The starting design is a nanobody that sits against a mostly helical surface of CbpM, a chaperone modulator from Methylophaga pinxianii. Structures and outcomes here are computed, so each verdict on binding is a prediction rather than a measurement.

Target: MLNLMHQSHHKNFREQVKKVTYDEICLRCALPAETLSEMIEYGVIEPLFSSNKEEPIYFSSSSLMRVNTAIRLCRDLEVNIAGAALAIELLDEIKLLRKNLNNLQN

Starting design: QVQLQESGGGLVQAGGSLRLSCAASGSISSISQMGWYRQAPGKQRELVAVIGSSSTYYADSVKGRFTISRDNAKNTVYLQMDSLRPEDTAVYYCNAVLKNSIFGQYWGQGTQVTVSS

Folding the sequences together gives this model.
Amino acid sequence: MLNLMHQSHHKNFREQVKKVTYDEICLRCALPAETLSEMIEYGVIEPLFSSNKEEPIYFSSSSLMRVNTAIRLCRDLEVNIAGAALAIELLDEIKLLRKNLNNLQN
Amino acid sequence: QVQLQESGGGLVQAGGSLRLSCAASGSISSISQMGWYRQAPGKQRELVAVIGSSSTYYADSVKGRFTISRDNAKNTVYLQMDSLRPEDTAVYYCNAVLKNSIFGQYWGQGTQVTVSS
């Protein structure tokens, strides 16, 4: 059972997983490269793990949403990238805690 | 400040072509990328194509049909739209992004593209 789920999971989900490059994030989020590098430095997004050093560095497609959230935080709250990164980490933690709370109650 | 002026929109039959132009003026040395977005009635504005200093990006819905290009001497970006479909009907907006500024975006006023079947 676990092997069947692993095989099906591995094949189908790999074909459906969307990845984006550094340059694609810059273009699609309308960001200068230095700003995106700062966002990576503060942990707004992280590169996907790769054992093959010859492959380009990729990010999950969810990184586009996280970068856009950081941009809105900087614009709307007038915080810098570090502040936006902290806010996003706190929101992630709240989401996790709410999920854990719901699991205990349901 | 940057001003953007779109032109080239209009009515065209399905399968036809149009070429949009966007001329930039003002503080143009600060622009890092330019692009085209579109908004159909009742829908959110969506990215169509973007051109940076050394790379381009196209939405999946327009790949192979649309081509973005830039003429640096004229500070103008173009969108060549081939094999047009009725679903390409929208107001098309030019966009410019400034270097070294997270807030520095400018938008044109838009040009209507209507593709009849």
């Amino acid at each position: 059972m676990l092997n069947l789920m692993h095989q099906s999971h591995h094949k189908n989900f790999r074909e459906q997983v969307k990845k984006v490059t550094y340059d694609e994030i810059c273009l699609r989020c309308a960001l200068p490269a230095e700003t995106l590098s700062e966002m990576i430095e503060y942990g707004v997004i992280e590169p996907l793990f790769s054992s093959n050093k010859e492959e380009p560095i990729y990010f999950s497609s969810s990184s586009l949403m996280r970068v856009n959230t950081a941009i809105r935080l900087c614009r709307d709250l007038e915080v810098n990238i570090a502040g936006a990164a902290l806010a996003i980490e706190l929101l992630d933690e709240i989401k996790l805690l709410r999920k854990n709370l719901n699991n205990l109650q349901n | 400040q940057v001003q953007l002026q779109e032109s080239g929109g209009g009515l065209v039959q399905a399968g036809g072509s149009l070429r949009l132009s966007c001329a930039a003026s003002g503080s143009i040395s600060s622009i890092s990328q330019m692009g085209w977005y579109r908004q159909a009635p009742g829908k959110q504005r969506e990215l169509v194509a973007v051109i940076g200093s050394s790379s381009t990006y196209y939405a999946d819905s327009v790949k192979g049909r649309f081509t973005i290009s830039r003429d640096n001497a004229k500070n103008t970006v173009y969108l060549q739209m081939d094999s047009l479909r009725p679903e390409d009907t929208a107001v098309y907006y030019c966009n410019a992004v400034l270097k070294n500024s997270i807030f520095g975006q400018y938008w044109g006023q838009g040009t209507q593209v209507t593709v009849s079947s």

Residues are numbered sequentially along each chain, not by an antibody scheme. The binder's Q33 (CDR1), V50 and Y57 (CDR2) surround target L27, while Y57 and framework L47 meet target R28. In CDR3, V97 rests on target A30, and I102 and F103 reach a patch around target C74. Each design is compared with the template, the best so far.

Problem: What do T56I and Y57M do in CDR2?

Solution: Predicted affinity falls, and the binder cannot be placed reliably. T56 only grazed target L27, but Y57 spanned target E24, L27 and R28. Losing that broad ring is the likelier cause, though the substitutions are not separated.

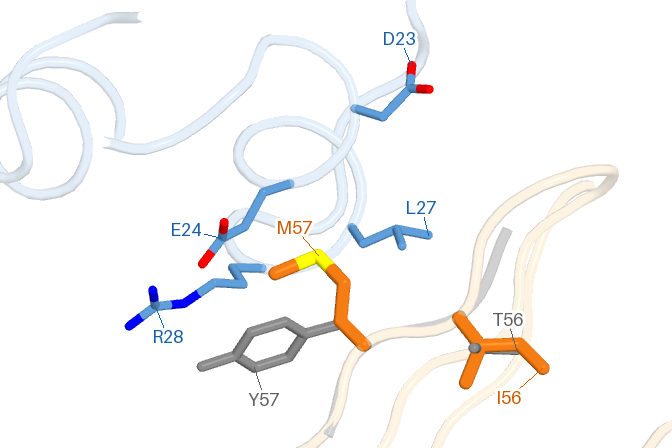
T56I and Y57M, laid onto the template's pose near target E24, L27 and R28, with old side chains gray, new ones orange and target residues blue. Only one of the repeated predictions is pictured each time, with dashes for its possible hydrogen bonds; the text goes by what most predictions agree on, which may be fewer bonds.

Problem: How does G52K in CDR2 fare with F103Y in CDR3?

Solution: Predicted affinity is lower, with an uncertain pose. Lysine adds length and charge beside target L27, and tyrosine adds a hydroxyl to the ring that lay on target C74 and R75. Either could be responsible.

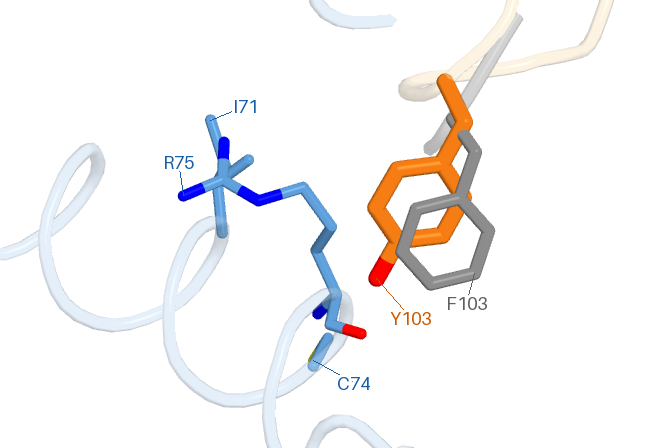
F103Y with target I71, C74 and R75.

Problem: What about I31L and Q33N in CDR1?

Solution: The pair lowers predicted affinity and leaves the pose unresolved. I31 had no stable contact, whereas Q33 hydrogen-bonded to the backbone of target L27. A shorter amide may miss that bond, but I31L could also disturb the loop.

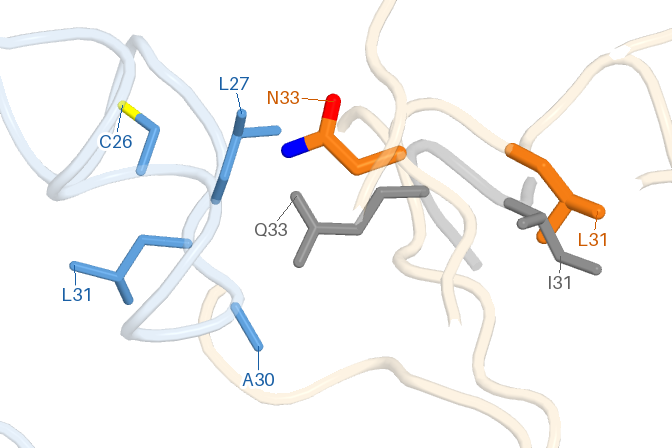
I31L and Q33N near target C26, L27, A30 and L31.

Problem: What happens with Y57R alone?

Solution: Predicted affinity falls, and no dependable pose emerges. Arginine might pair with target E24, but it also brings positive charge near target R28 and gives up the ring that covered target L27.

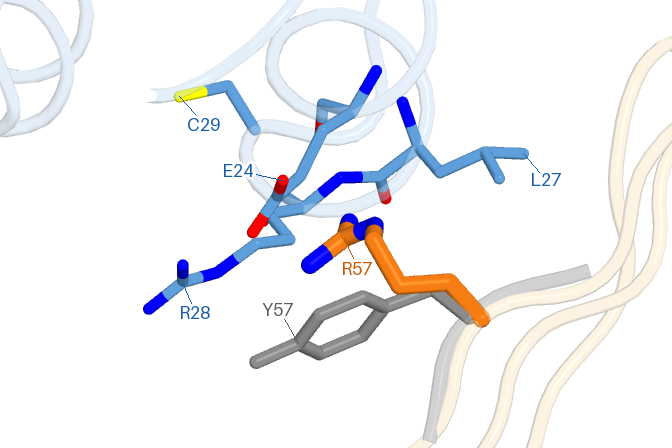
Y57R on the template's pose, with target E24, L27 and R28.

Problem: How do V97I and F103L affect CDR3?

Solution: This design has lower predicted affinity and an unsettled pose. Both positions stay hydrophobic, so shape may matter: isoleucine adds bulk against target A30, and leucine replaces the flat ring on target C74 and R75.

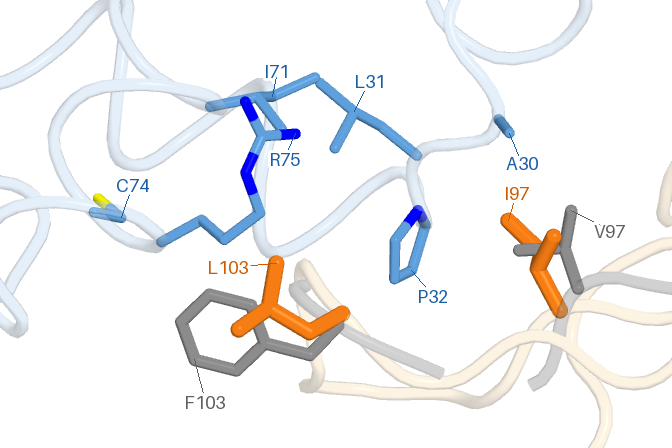
V97I and F103L near target A30, C74 and R75.

Problem: What follows from T56S with F103T?

Solution: Predicted affinity rises, and this becomes the template. S56 brushes target L27 as threonine did, while T103 keeps the contact with target R75 but leaves C74. A small polar residue may suit that charged neighbour, though neither substitution earns credit alone.

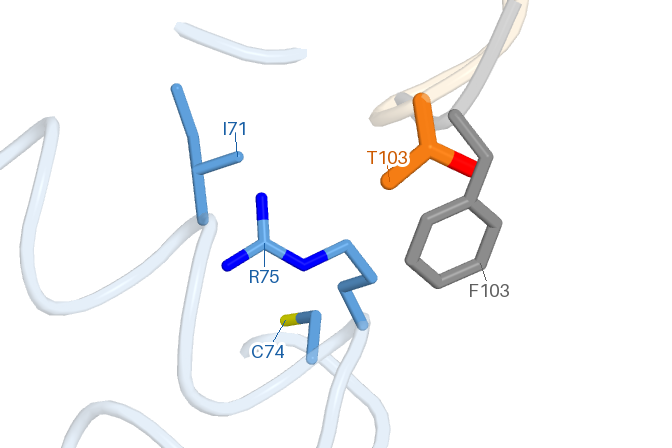
F103T with target I71, C74 and R75.

Problem: How does the new template take Y57F and I102L?

Solution: Predicted affinity is much lower, with no trustworthy pose. Phenylalanine lacks the hydroxyl of Y57, which in this template hydrogen-bonds to target R28. Leucine shifts the branch point where I102 fitted against target T35, I71, C74 and I81. Either could be costly.

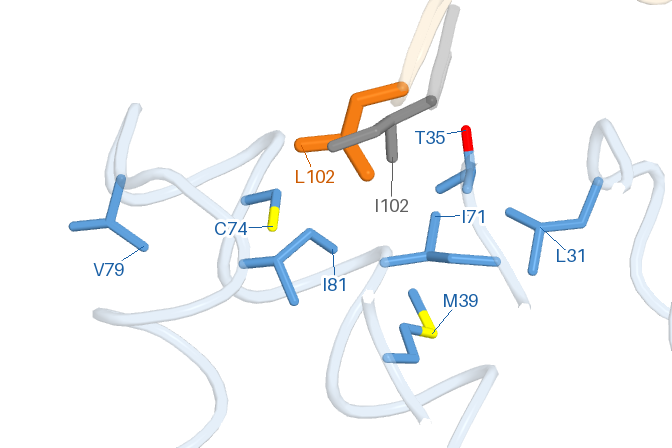
I102L among target T35, I71, C74 and I81.

Problem: What does Q33V do in CDR1?

Solution: Predicted affinity falls sharply, and the placement becomes doubtful. Valine's side chain cannot hydrogen-bond to the backbone of target L27, suggesting that hydrophobic contact is not enough here.

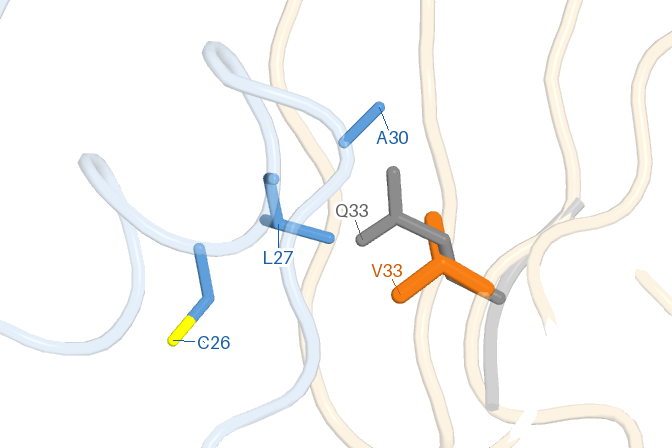
Q33V on the template's pose, with target C26, L27 and A30.

Problem: What comes of I51L and S56P in CDR2?

Solution: Predicted affinity is far lower and the pose unclear. Both original residues only skimmed target L27, so contacts explain little. Proline may distort the loop by restricting its backbone.

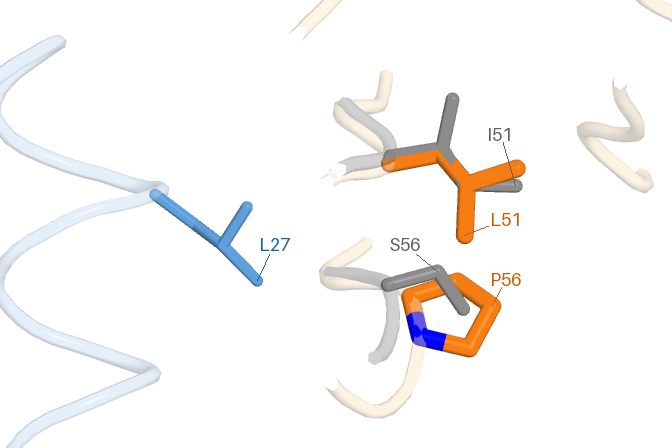
I51L and S56P on the template's pose, near target L27.

Problem: And I51T by itself?

Solution: Predicted affinity is essentially unchanged, so the template stays. Threonine, branched like isoleucine but smaller and polar, keeps the same marginal contact with target L27.

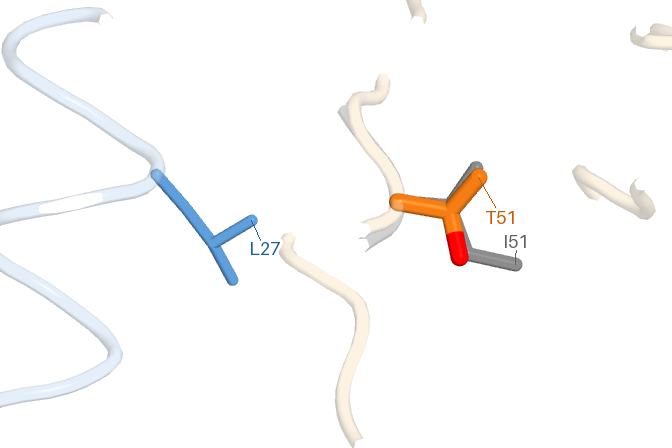
I51T near target L27.

Problem: How do L98F and T103D fare in CDR3?

Solution: Predicted affinity falls. F98 grazes target P32 just as leucine did, while D103 loses threonine's steady contact with target R75. That loss may be the cause; opposite charges do not guarantee a salt bridge.

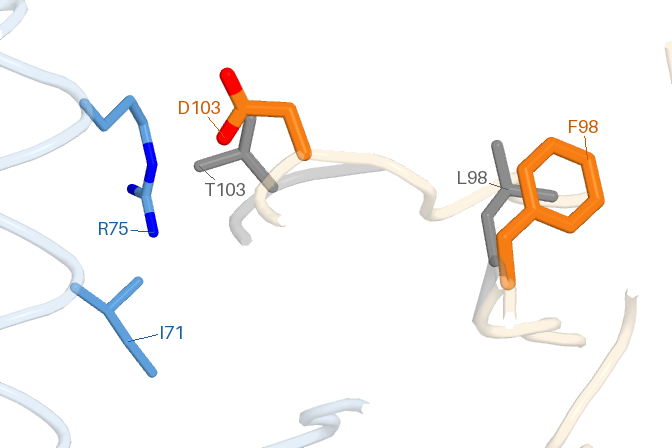
L98F and T103D, with target I71 and R75.

Problem: What is the effect of S55Y in CDR2 with N100W in CDR3?

Solution: Predicted affinity falls steeply, and the binder has no settled position. S55 lightly touched target D23 and L27, and N100 target P32 and E34. Large rings may not fit these polar margins.

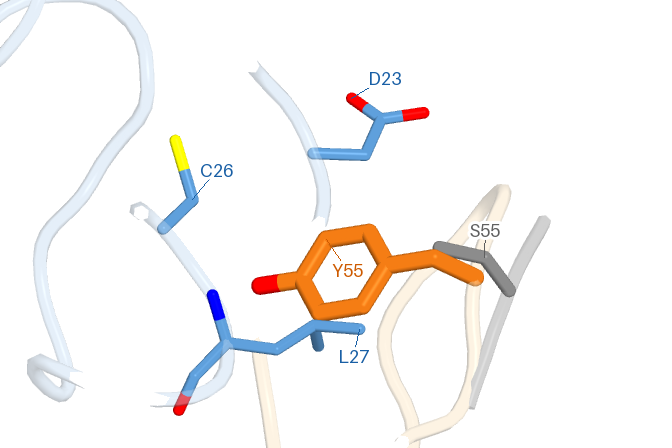
S55Y on the template's pose, with target D23, C26 and L27.

Problem: What if Q33N is paired with I102V?

Solution: Predicted affinity is higher, and both enter the template. N33 still rests on target L27 but hydrogen-bonds to the backbone of target L31 instead. The smaller V102 keeps target I71, C74 and I81 while releasing T35, which gains a hydrogen bond from the binder's S101 backbone. V97 also reaches target L31. CDR3 may be seating more closely, but the credit cannot be divided. Q33N lost earlier with I31L on another template, so context appears to matter.

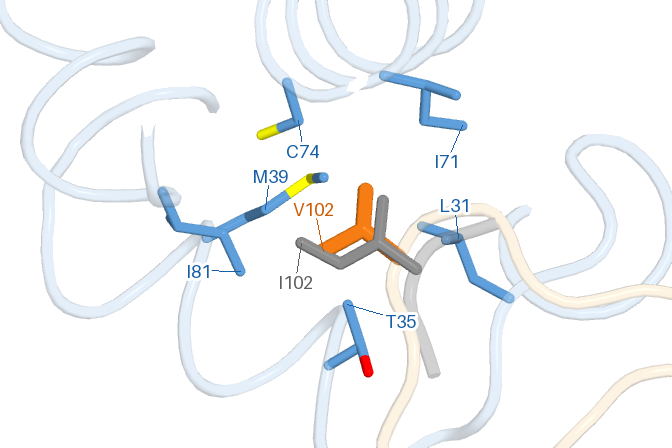
I102V among target T35, I71, C74 and I81.

Problem: Where does N33R lead?

Solution: To much lower predicted affinity and an unreliable pose. Arginine can donate hydrogen bonds, but is probably too long to reproduce asparagine's bond to the backbone of target L31.

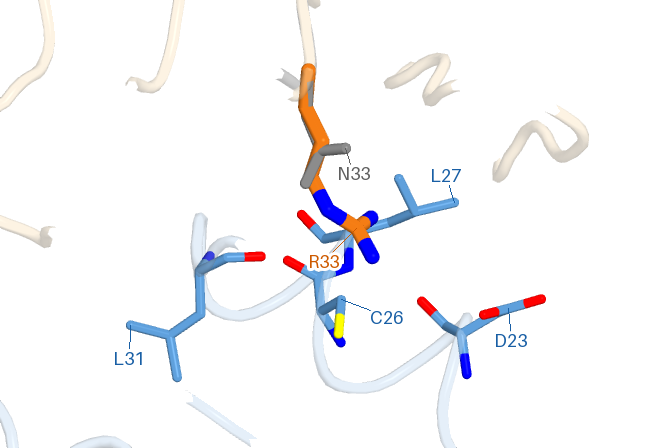
N33R on the template's pose, with target C26, L27 and L31.

Problem: What does V97L do in CDR3?

Solution: Predicted affinity falls a long way, with no clear pose. Valine lay against target A30 and L31, and the longer leucine probably crowds that loop.

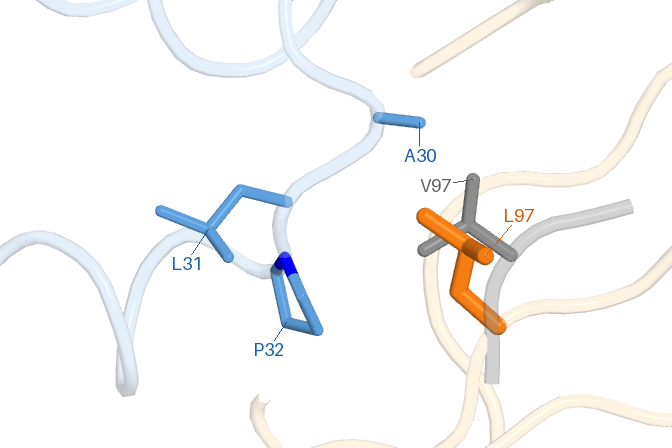
V97L with target A30, L31 and P32.

Problem: How does V97I fare alongside I51F?

Solution: Predicted affinity is far lower, and the pose is again indefinite. Isoleucine may overfill the space at target A30 and L31, as leucine seemed to. A ring at position 51, which hardly touched the target, could also upset CDR2.

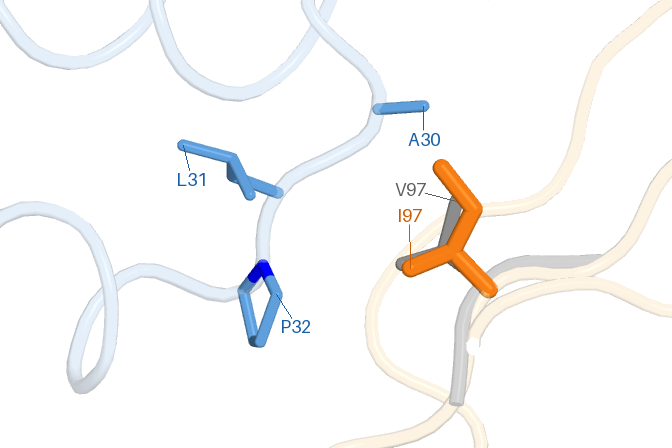
V97I on the template's pose, with target A30, L31 and P32.

Problem: What results from N33W and S55P?

Solution: A large fall in predicted affinity, with no convincing placement. Tryptophan replaces the compact amide bonded to target L31, and proline constrains CDR2 near target D23. Their effects cannot be told apart.

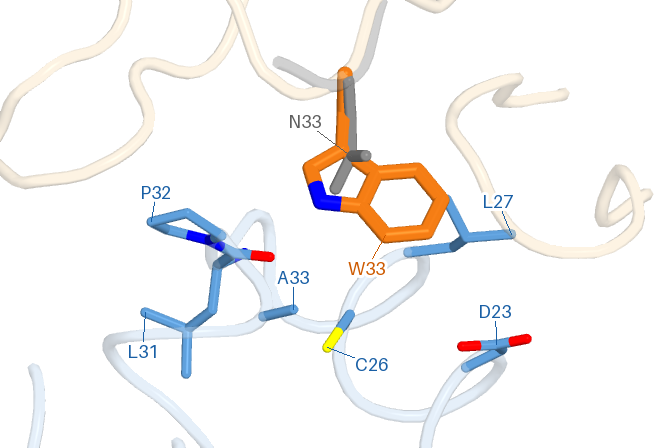
N33W on the template's pose, with target L27, L31 and P32.

Problem: What does V50A do in CDR2?

Solution: Predicted affinity rises, and the substitution is kept. Alanine still contacts target L27, while the binder's L47 now packs against target R28 and S55 against target D23. Removing two methyl groups plausibly lets this face settle closer.

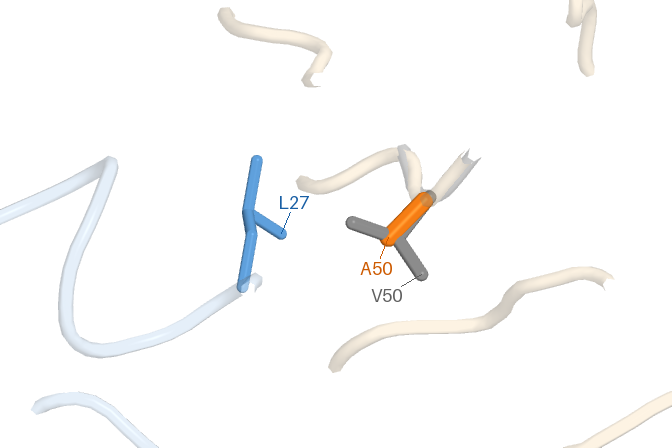
V50A beside target L27.

The best design carries Q33N, V50A, T56S, I102V and F103T. Its modelled interface is confident, and its predicted affinity is far higher than at the start.

Final design: QVQLQESGGGLVQAGGSLRLSCAASGSISSISNMGWYRQAPGKQRELVAAIGSSSSYYADSVKGRFTISRDNAKNTVYLQMDSLRPEDTAVYYCNAVLKNSVTGQYWGQGTQVTVSS

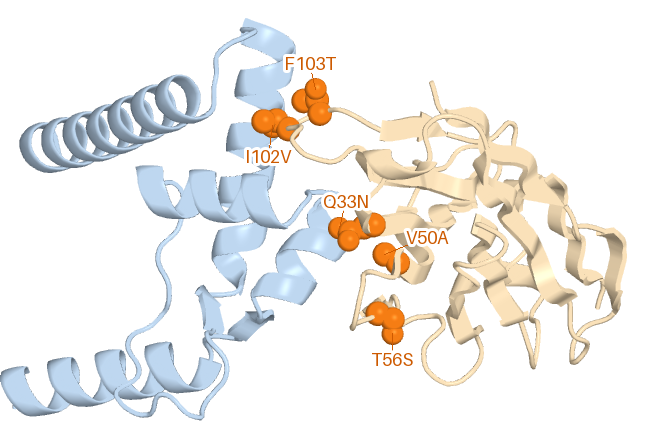
The final complex, with the target pale blue, the binder pale orange and side chains that differ from the start as orange spheres.

The predictions favor compact side chains around one aromatic contact. Target L27 is best met by a small residue at binder position 50, tyrosine at 57 spanning target E24 to R28, and an amide at 33 that can hydrogen-bond to the target's backbone. In CDR3, they favor valine at 97 against target A30 and L31, a small branched hydrophobe at 102 against target I71, C74 and I81, and threonine at 103 beside target R75, with the backbone at 100 and 101 bonding to target E34 and T35.

They disfavor valine or bulky residues at 33, enlarging 97 and replacing Y57. Prolines in CDR2, large rings at the margins and aspartate at 103 also look unpromising, although these appear only in paired substitutions.